Reading swaps in a small protein binder for a bacterial DNA breaking-rejoining protein

The target is a DNA breaking-rejoining protein from Alphaproteobacteria, possibly one domain of it: MTRVWTSVAIALLAAMPAFAGDLRTETVHFPARQSGTTISDSIKGYQSVAYELGAAQGQTMVVDFATSNPSAYFNVYAPGKGPGDAAMYVGAASGNRFEGTLPAAGDYTVSVYLYRSAARRDEVADYTLDIGIDR
The starting binder is a 94-residue miniprotein: EVTITVTPSDPSNPTTIITVPGPVDSVEVDTAGQGDAIVEIEKKDKDKVVVRVKTKFKDGKMTFVIELTKGKKTVKVAFTVEKNKSKKITIKFQ

Here is the predicted structure of the unmutated complex.
């Protein structure tokens, strides 16, 4: 009587991680009587930071981004949007400086992240963000 | 010089086909922080690399960042495509 070995074929579908890395959210504080600030920080791998700031419709926001890692980028999101949504500014496509008239009042988000392959390699990005709101 | 063909899907099948004439060592694609994507190499041979990207377009469009590596050279190119409109993009290795 031949014994039959039941082989269970386990299909290992590696679920590719989304951008569900370590997201840190910070509120931007302008110094007294100032309409801008400079933030210096770093991220590694899949870490990202979302900087939130309030603004009024018709104000001009300026973001200047400088980084040690050319695969680090920033996006700007309109109120009600954040990382994972459509951005109003995509730094990877348009460069490291945003200047734009704001279309709505509310809390805007500036996010910083690493491009997919750099994040997978666990690379580090040191950066500065100069964020300003003009009248 | 490499000309990439990008063929986005219709709404019923949110799959974008990116064809890179080969040979290239690797192709990476992400969505520039605007959503999750499943990225699969459908074909890779001496003639071309075909990449299948499953992602939802946002407001009828999506921005992709493609990273190509050939030998020691790496180039990243960002581009925006509209739903159901094919696009050709020319990339120069430096």
């Amino acid at each position: 009587m031949t014994r039959v070995w039941t082989s269970v074929a386990i299909a290992l579908l590696a679920a590719m991680p989304a951008f569900a890395g370590d997201l840190r959210t910070e509120t931007v504080h302008f110094p007294a009587r100032q309409s801008g600030t400079t933030i210096s920080d770093s991220i590694k791998g899949y870490q990202s930071v979302a900087y939130e700031l309030g603004a009024a419709q018709g104000q001009t926001m300026v973001v200047d981004f400088a980084t040690s890692n050319p695969s680090a980028y920033f996006n700007v999101y309109a109120p009600g949007k954040g990382p994972g949504d459509a951005a109003m500014y995509v730094g990877a496509a348009s460069g490291n400086r945003f200047e734009g008239t704001l279309p709505a009042a509310g809390d805007y988000t500036v996010s910083v992240y690493l491009y997919r392959s750099a994040a997978r390699r666990d690379e580090v990005a040191d950066y500065t963000l100069d964020i300003g709101i003009d009248r | 010089e490499v000309t990439i063909t990008v063929t986005p899907s219709d709404p019923s099948n949110p799959t974008t086909i990116i064809t890179v004439p080969g040979p290239v060592d690797s192709v990476e694609v992400d969505t520039a922080g605007q959503g999750d994507a499943i990225v699969e190499i459908e074909k890779k041979d001496k003639d071309k690399v075909v990449v299948r990207v499953k992602t939802k377009f946002k407001d009828g469009k999506m921005t992709f960042v493609i990273e190509l590596t050939k030998g020691k050279k790496t180039v990243k190119v960002a581009f925006t495509v509209e739903k159901n409109k094919s696009k050709k993009i020319t990339i120069k290795f430096q």
All structures and binding outcomes described here were computed by a model; none was measured in a laboratory.

If D to F at position 30 and K to A at position 76 went into the binder together, would the complex with the target be more or less stable? Far less stable, by prediction, so the starting design stays the best so far. D30, on a binder strand, packs against the target's Y115 and R116, and its side chain hydrogen-bonds to the backbone of R116. K76, on another strand, hydrogen-bonds to the target's S71 and lies against S71, Y73 and Y115. With both swaps, the model finds no placement it trusts. F and A cannot replace the charged groups they remove, which may be the reason, though the pair doesn't show which loss matters more.

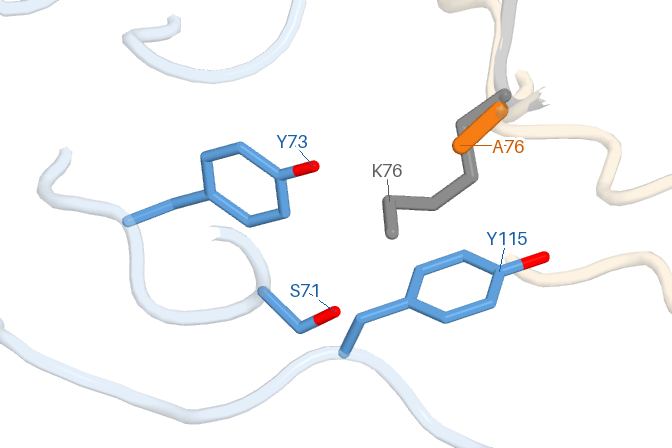
K to A at position 76, with the old side chain in gray, the new one in orange and the target's S71, Y73 and Y115 in blue. Only one of the repeated predictions is pictured each time, with dashes for its possible hydrogen bonds; the text counts only contacts that most of the models share.

In what direction, if any, would Q to N at position 34 plus D to P at position 36 move binding to the target? Sharply downward, the model predicts, and neither swap is kept. Both sites are in a binder loop. Q34 packs on the target's A86 and A87 and bonds to the backbone of A87; N34 reaches Y77 and G84 instead. D36 makes only slight contact with A18, while P36 packs on F19. The whole binder shifts, and E28 loses its contacts with Y115, S117 and R120. P restricts the backbone, so it may strain this loop, but the two swaps aren't separated here.

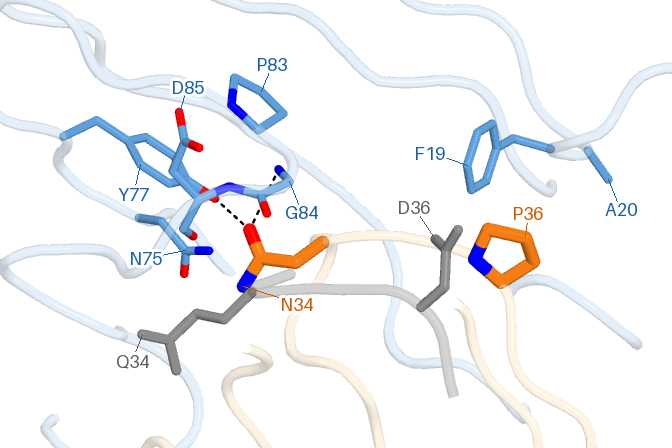
Q to N at position 34 and D to P at position 36, near the target's F19, A20, N75, Y77, P83, G84 and D85.

Does G to M at position 35 cost us anything in binding to the target? No, it is predicted to gain binding, and M35 is carried forward into the best design so far. G35 sits in the same loop and only grazes the target's G84. M35 packs on two aromatic residues, Y46 and Y113. The binder settles into a shifted pose: E28 gives up a salt bridge with R120 and a backbone bond to Y115, but gains hydrogen bonds to S117. The likely reason is simple: G has no side chain to offer, while M brings a large apolar one to a pair of aromatic rings.

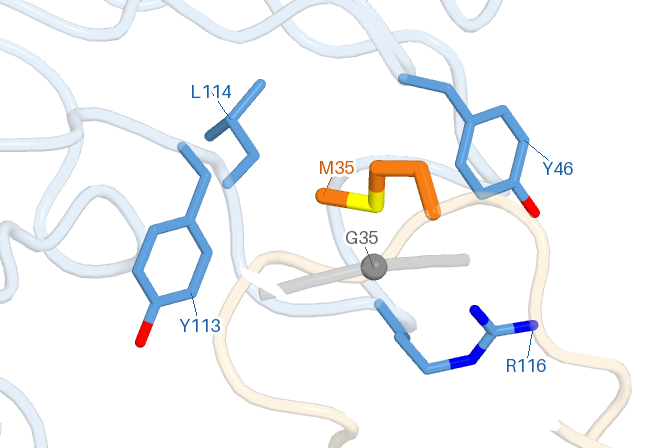
G to M at position 35, near the target's Y46, Y113, L114 and R116.

How would you classify the variant with K to R at position 61 and A to E at position 78: affinity-enhancing, affinity-reducing or neutral toward the target? Strongly affinity-reducing, according to the prediction, so K61 and A78 stay. Both residues are on binder strands. K61 shares a backbone-to-backbone hydrogen bond with the target's A86, and R61 has no steady contact. A78 packs on V90; E78 packs on V90 and A93. Nearby, K58 and D59 also lose backbone bonds to the target. E puts a negative charge beside apolar side chains, a plausible penalty, although R61 may share the blame.

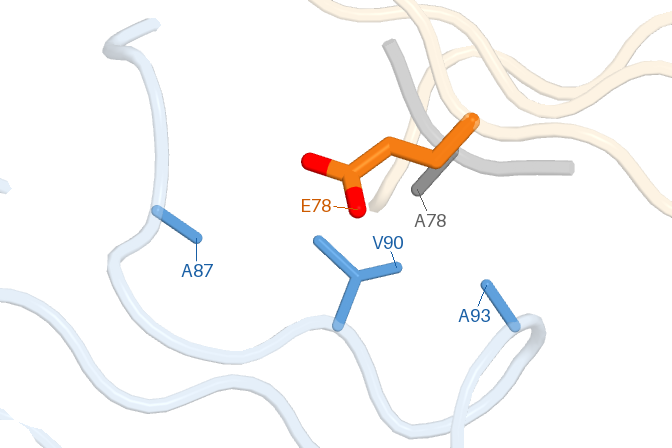
A to E at position 78, near the target's A87, V90 and A93.

Do Q to N at position 34 and D to N at position 59, made together, render the binder less effective at binding the target? No, more effective, the model predicts, and both swaps join the best design so far. Both positions are in loops. In the current pose Q34 packs on the target's G84, and N34 does the same. D59 has a salt bridge with K81 and a backbone bond to D85. N59 gives up the salt bridge, but its side chain bonds to D85 and to the backbone of G80. Removing a negative charge next to D85 may help, though N34 could also contribute.

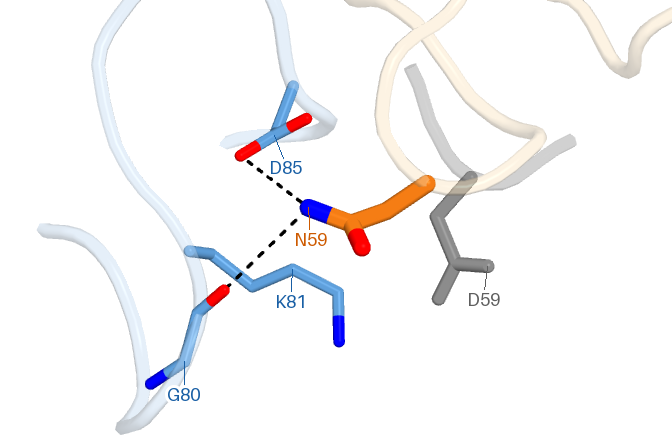
D to N at position 59, near the target's G80, K81 and D85.

If D to N at position 30 and A to H at position 37 went in, would the complex be more or less stable? Much less stable, by prediction, so D30 and A37 remain. N30 actually keeps the bond to the backbone of the target's R116 and adds one to Y115. H37, in a loop, loses the backbone bond that A37 makes to R116. T31 also lets go of R116, and M35 no longer packs on Y113. One possible reason is that N lacks the negative charge D holds near positively charged R116, but H37 may be just as much at fault.

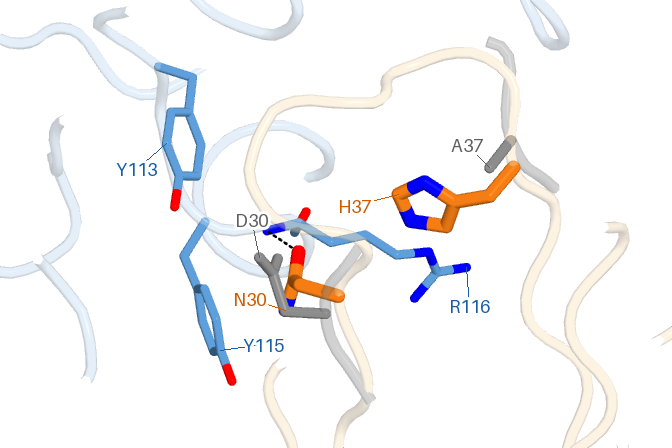
D to N at position 30 and A to H at position 37, near the target's Y113, Y115 and R116.

In what direction, if any, would M to Q at position 62 move binding? Nowhere much; the prediction is about level, and M62 stays. This strand residue makes only light contact with the target's G84, D85 and A86. Q62 packs on G84, while K76 loses its packing on A92. A site with so little contact to begin with probably has little to lose.

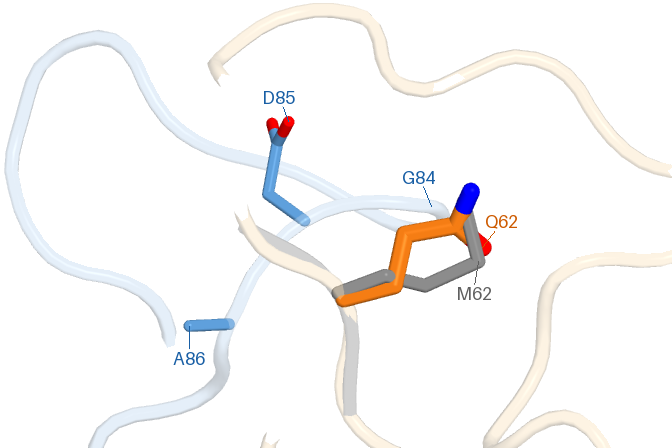
M to Q at position 62, near the target's G84, D85 and A86.

Do M to E at position 35 and N to D at position 59 cost us anything? Yes, some binding is predicted to be lost, and the best design so far keeps M35 and N59. M35 packs on the target's Y46 and Y113, whereas E35 only brushes Y46 and S48. D59 recovers a salt bridge with K81 but again sits close to D85, which has the same charge. A charged E is a poor stand-in for apolar M beside aromatic rings, a likely part of the loss; the share due to D59 is unknown.

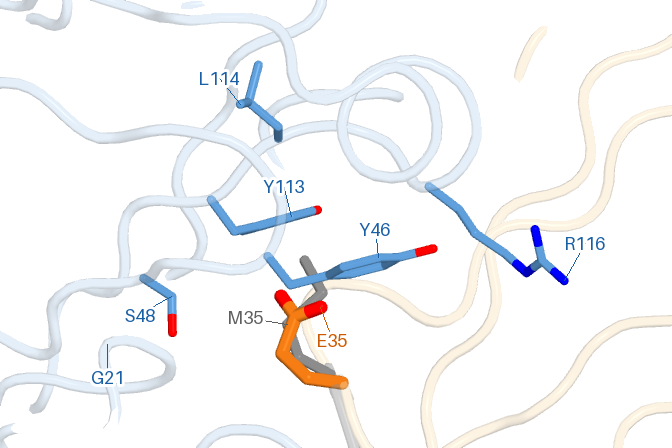
M to E at position 35, near the target's G21, Y46, S48, Y113, L114 and R116.

How would you classify M to Y at position 62 with A to S at position 78? Affinity-reducing, the model predicts, so neither swap is kept. Y62 packs on the target's G84, and S78 still packs on V90, as A78 does. Elsewhere, A32 loses a backbone bond to N75, and N34 and M35 lose packing on G84 and Y113. K58 and N59 gain backbone bonds. The contacts don't settle why the balance falls, or which swap is responsible.

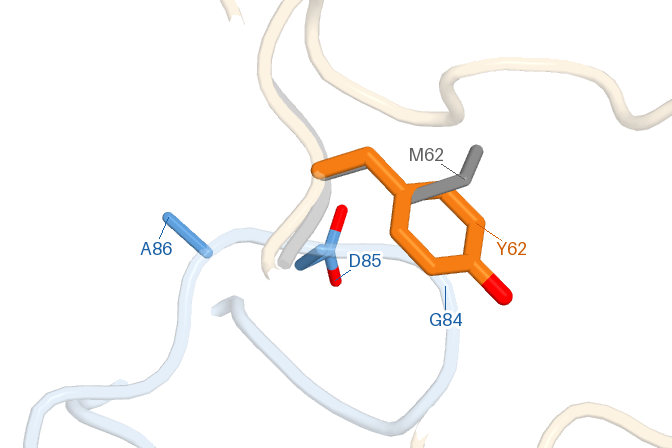
M to Y at position 62, near the target's G84, D85 and A86.

Do I to Q at position 38 and K to F at position 61 render the binder less effective? No, about equally effective, by prediction, and the best design so far is unchanged. I38, on a strand, barely meets the target's R116, and Q38 does little more. F61 loses the backbone bond to A86 and keeps only light contact there, while T80 gains packing on A86. That gain may offset the loss.

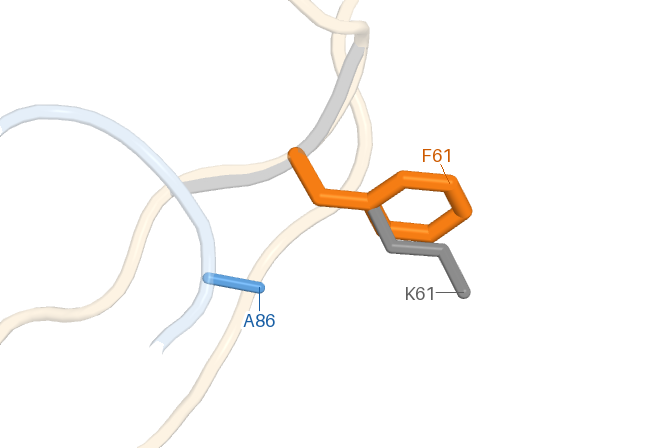
K to F at position 61, near the target's A86.

If D to Y at position 30 and A to T at position 32 went in, would the complex be more or less stable? Far less stable, the model predicts, and both originals stay. D30 bonds to the backbone of the target's R116; A32, in a loop, makes backbone bonds to N75 and Y77. The variant has no placement the model trusts. Y, like F and N, lacks D's negative charge, which may matter near R116, but T32 was changed at the same time.

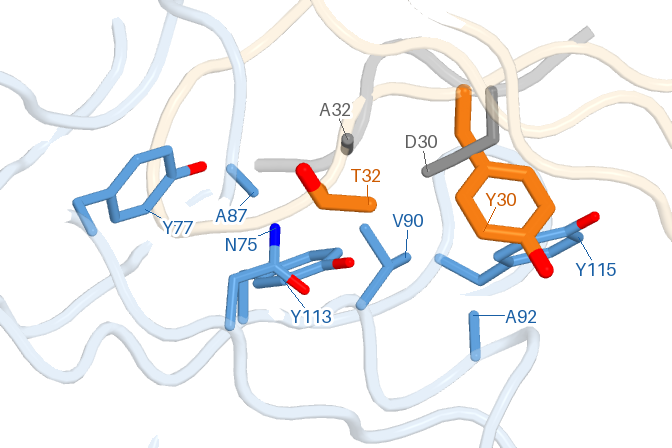
D to Y at position 30 and A to T at position 32, near the target's N75, Y77, A87, V90, A92, Y113 and Y115.

In what direction, if any, would N to R at position 34 move binding? Downward, by prediction, so N34 stays. R34 still packs on the target's G84 and even gains a backbone bond to R116. But E28 loses a bond to the backbone of S117, T31 loses one to R116, and K61 loses one to A86. Bringing a second positive charge near R116 may be what disturbs this region.

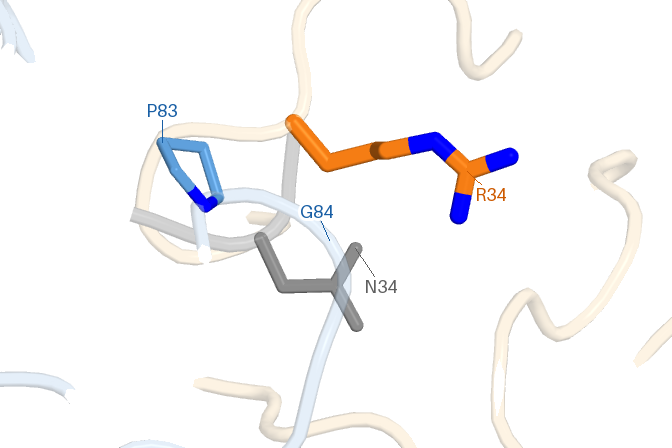
N to R at position 34, near the target's P83 and G84.

Does G to Y at position 33 cost us anything? Yes, a large loss of binding is predicted, and G33 stays. This loop residue lightly touches the target's P83 and Y113. With Y33, no trustworthy placement emerges. The likeliest reason is size: a bulky ring now needs room where G had no side chain at all.

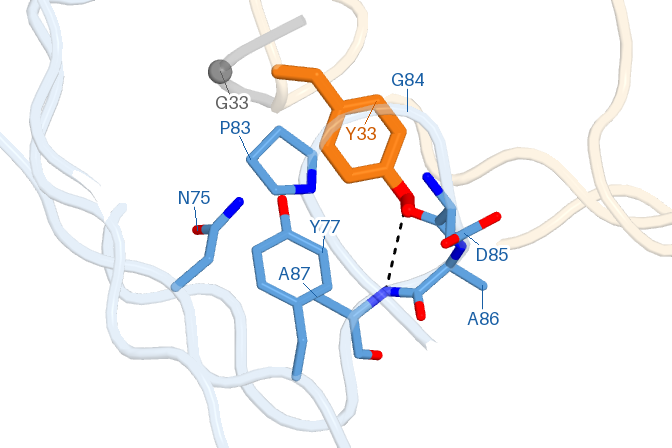
G to Y at position 33, near the target's N75, Y77, P83, G84, D85, A86 and A87.

How would you classify M to E at position 62? Neutral, the model predicts, and M62 is retained. E62 packs on the target's G84. T63 and T80 gain packing on A86 and V65 on A92, while K76 loses its packing on A92. Even a negative charge in the neighborhood of D85 seems to be tolerated, perhaps because this position carries little of the interface.

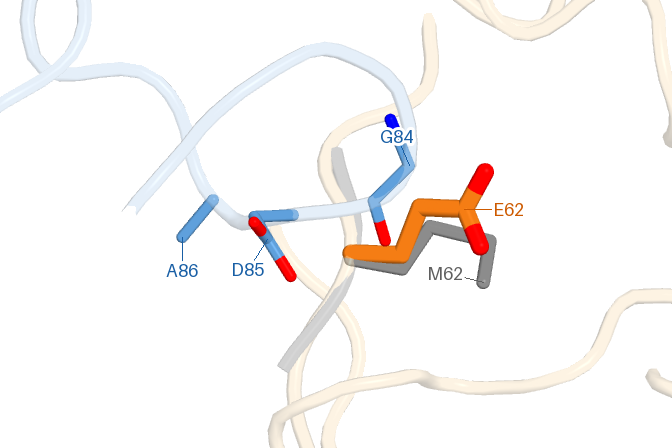
M to E at position 62, near the target's G84, D85 and A86.

Does K to E at position 76 render the binder less effective? Yes, less effective, by prediction, so K76 stays. K76 hydrogen-bonds to the target's Y73 and packs on A92. E76 only skims Y73, A92 and Y115. E is shorter and carries the opposite charge, so it probably cannot replace K's contacts.

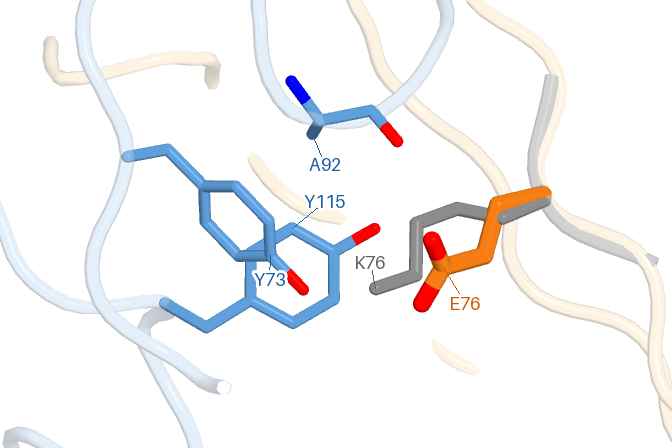
K to E at position 76, near the target's Y73, A92 and Y115.

If D to F at position 30 and M to W at position 35 went in, would the complex be more or less stable? Far less stable, the model predicts, and neither swap is kept. D30's bond to the backbone of the target's R116 and M35's packing on Y46 and Y113 both give way to a complex with no reliable placement. F again removes the charge near R116, a plausible cause, but W35 is much bulkier than M and may not fit either.

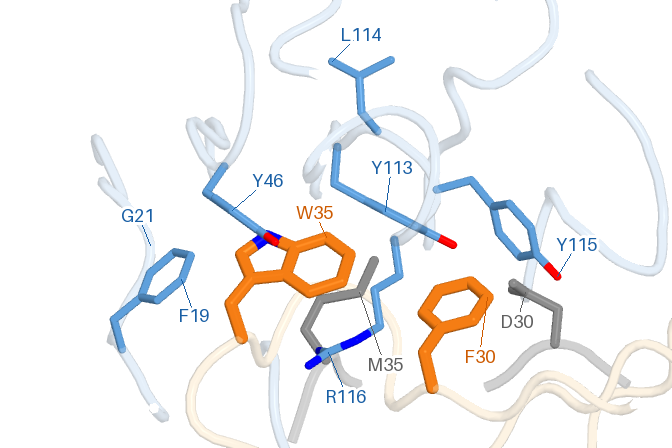
D to F at position 30 and M to W at position 35, near the target's F19, G21, Y46, Y113, L114, Y115 and R116.

The best design overall therefore carries M35, N34 and N59, and is predicted to bind far better than the starting design: EVTITVTPSDPSNPTTIITVPGPVDSVEVDTAGNMDAIVEIEKKDKDKVVVRVKTKFKNGKMTFVIELTKGKKTVKVAFTVEKNKSKKITIKFQ

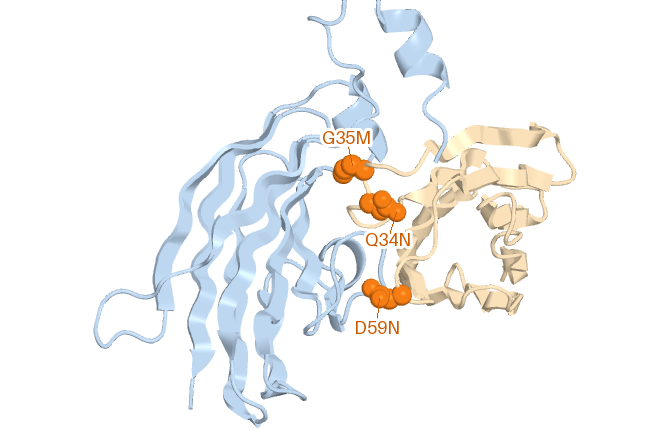
The whole final complex, with the target in pale blue, the binder in pale orange and the side chains that differ from the start as orange spheres.

What does this target want from a binder? The predictions favor an apolar, flexible side chain at position 35, where M meets the target's Y46 and Y113; G offers less, and E and W both appear in weaker variants, though each came with another swap. They favor keeping D at position 30, beside Y115 and R116: F, Y and N all accompany large losses, but always with a partner. Position 33 should stay G, since Y alone is costly. Position 76 wants a long, positively charged K near Y73 and A92, and E alone weakens binding.

At position 34, a small polar N is favored over R, and at position 59 a neutral N suits the surroundings of K81 and D85, although N34 and N59 arrived together. Small, apolar A looks safest at position 78 beside V90, with the evidence again shared between swaps. Position 62 is forgiving: Q and E change little, and the weaker Y variant also altered position 78. The main things to avoid are bulk at position 33, positive charge at position 34 and the loss of D30's negative charge.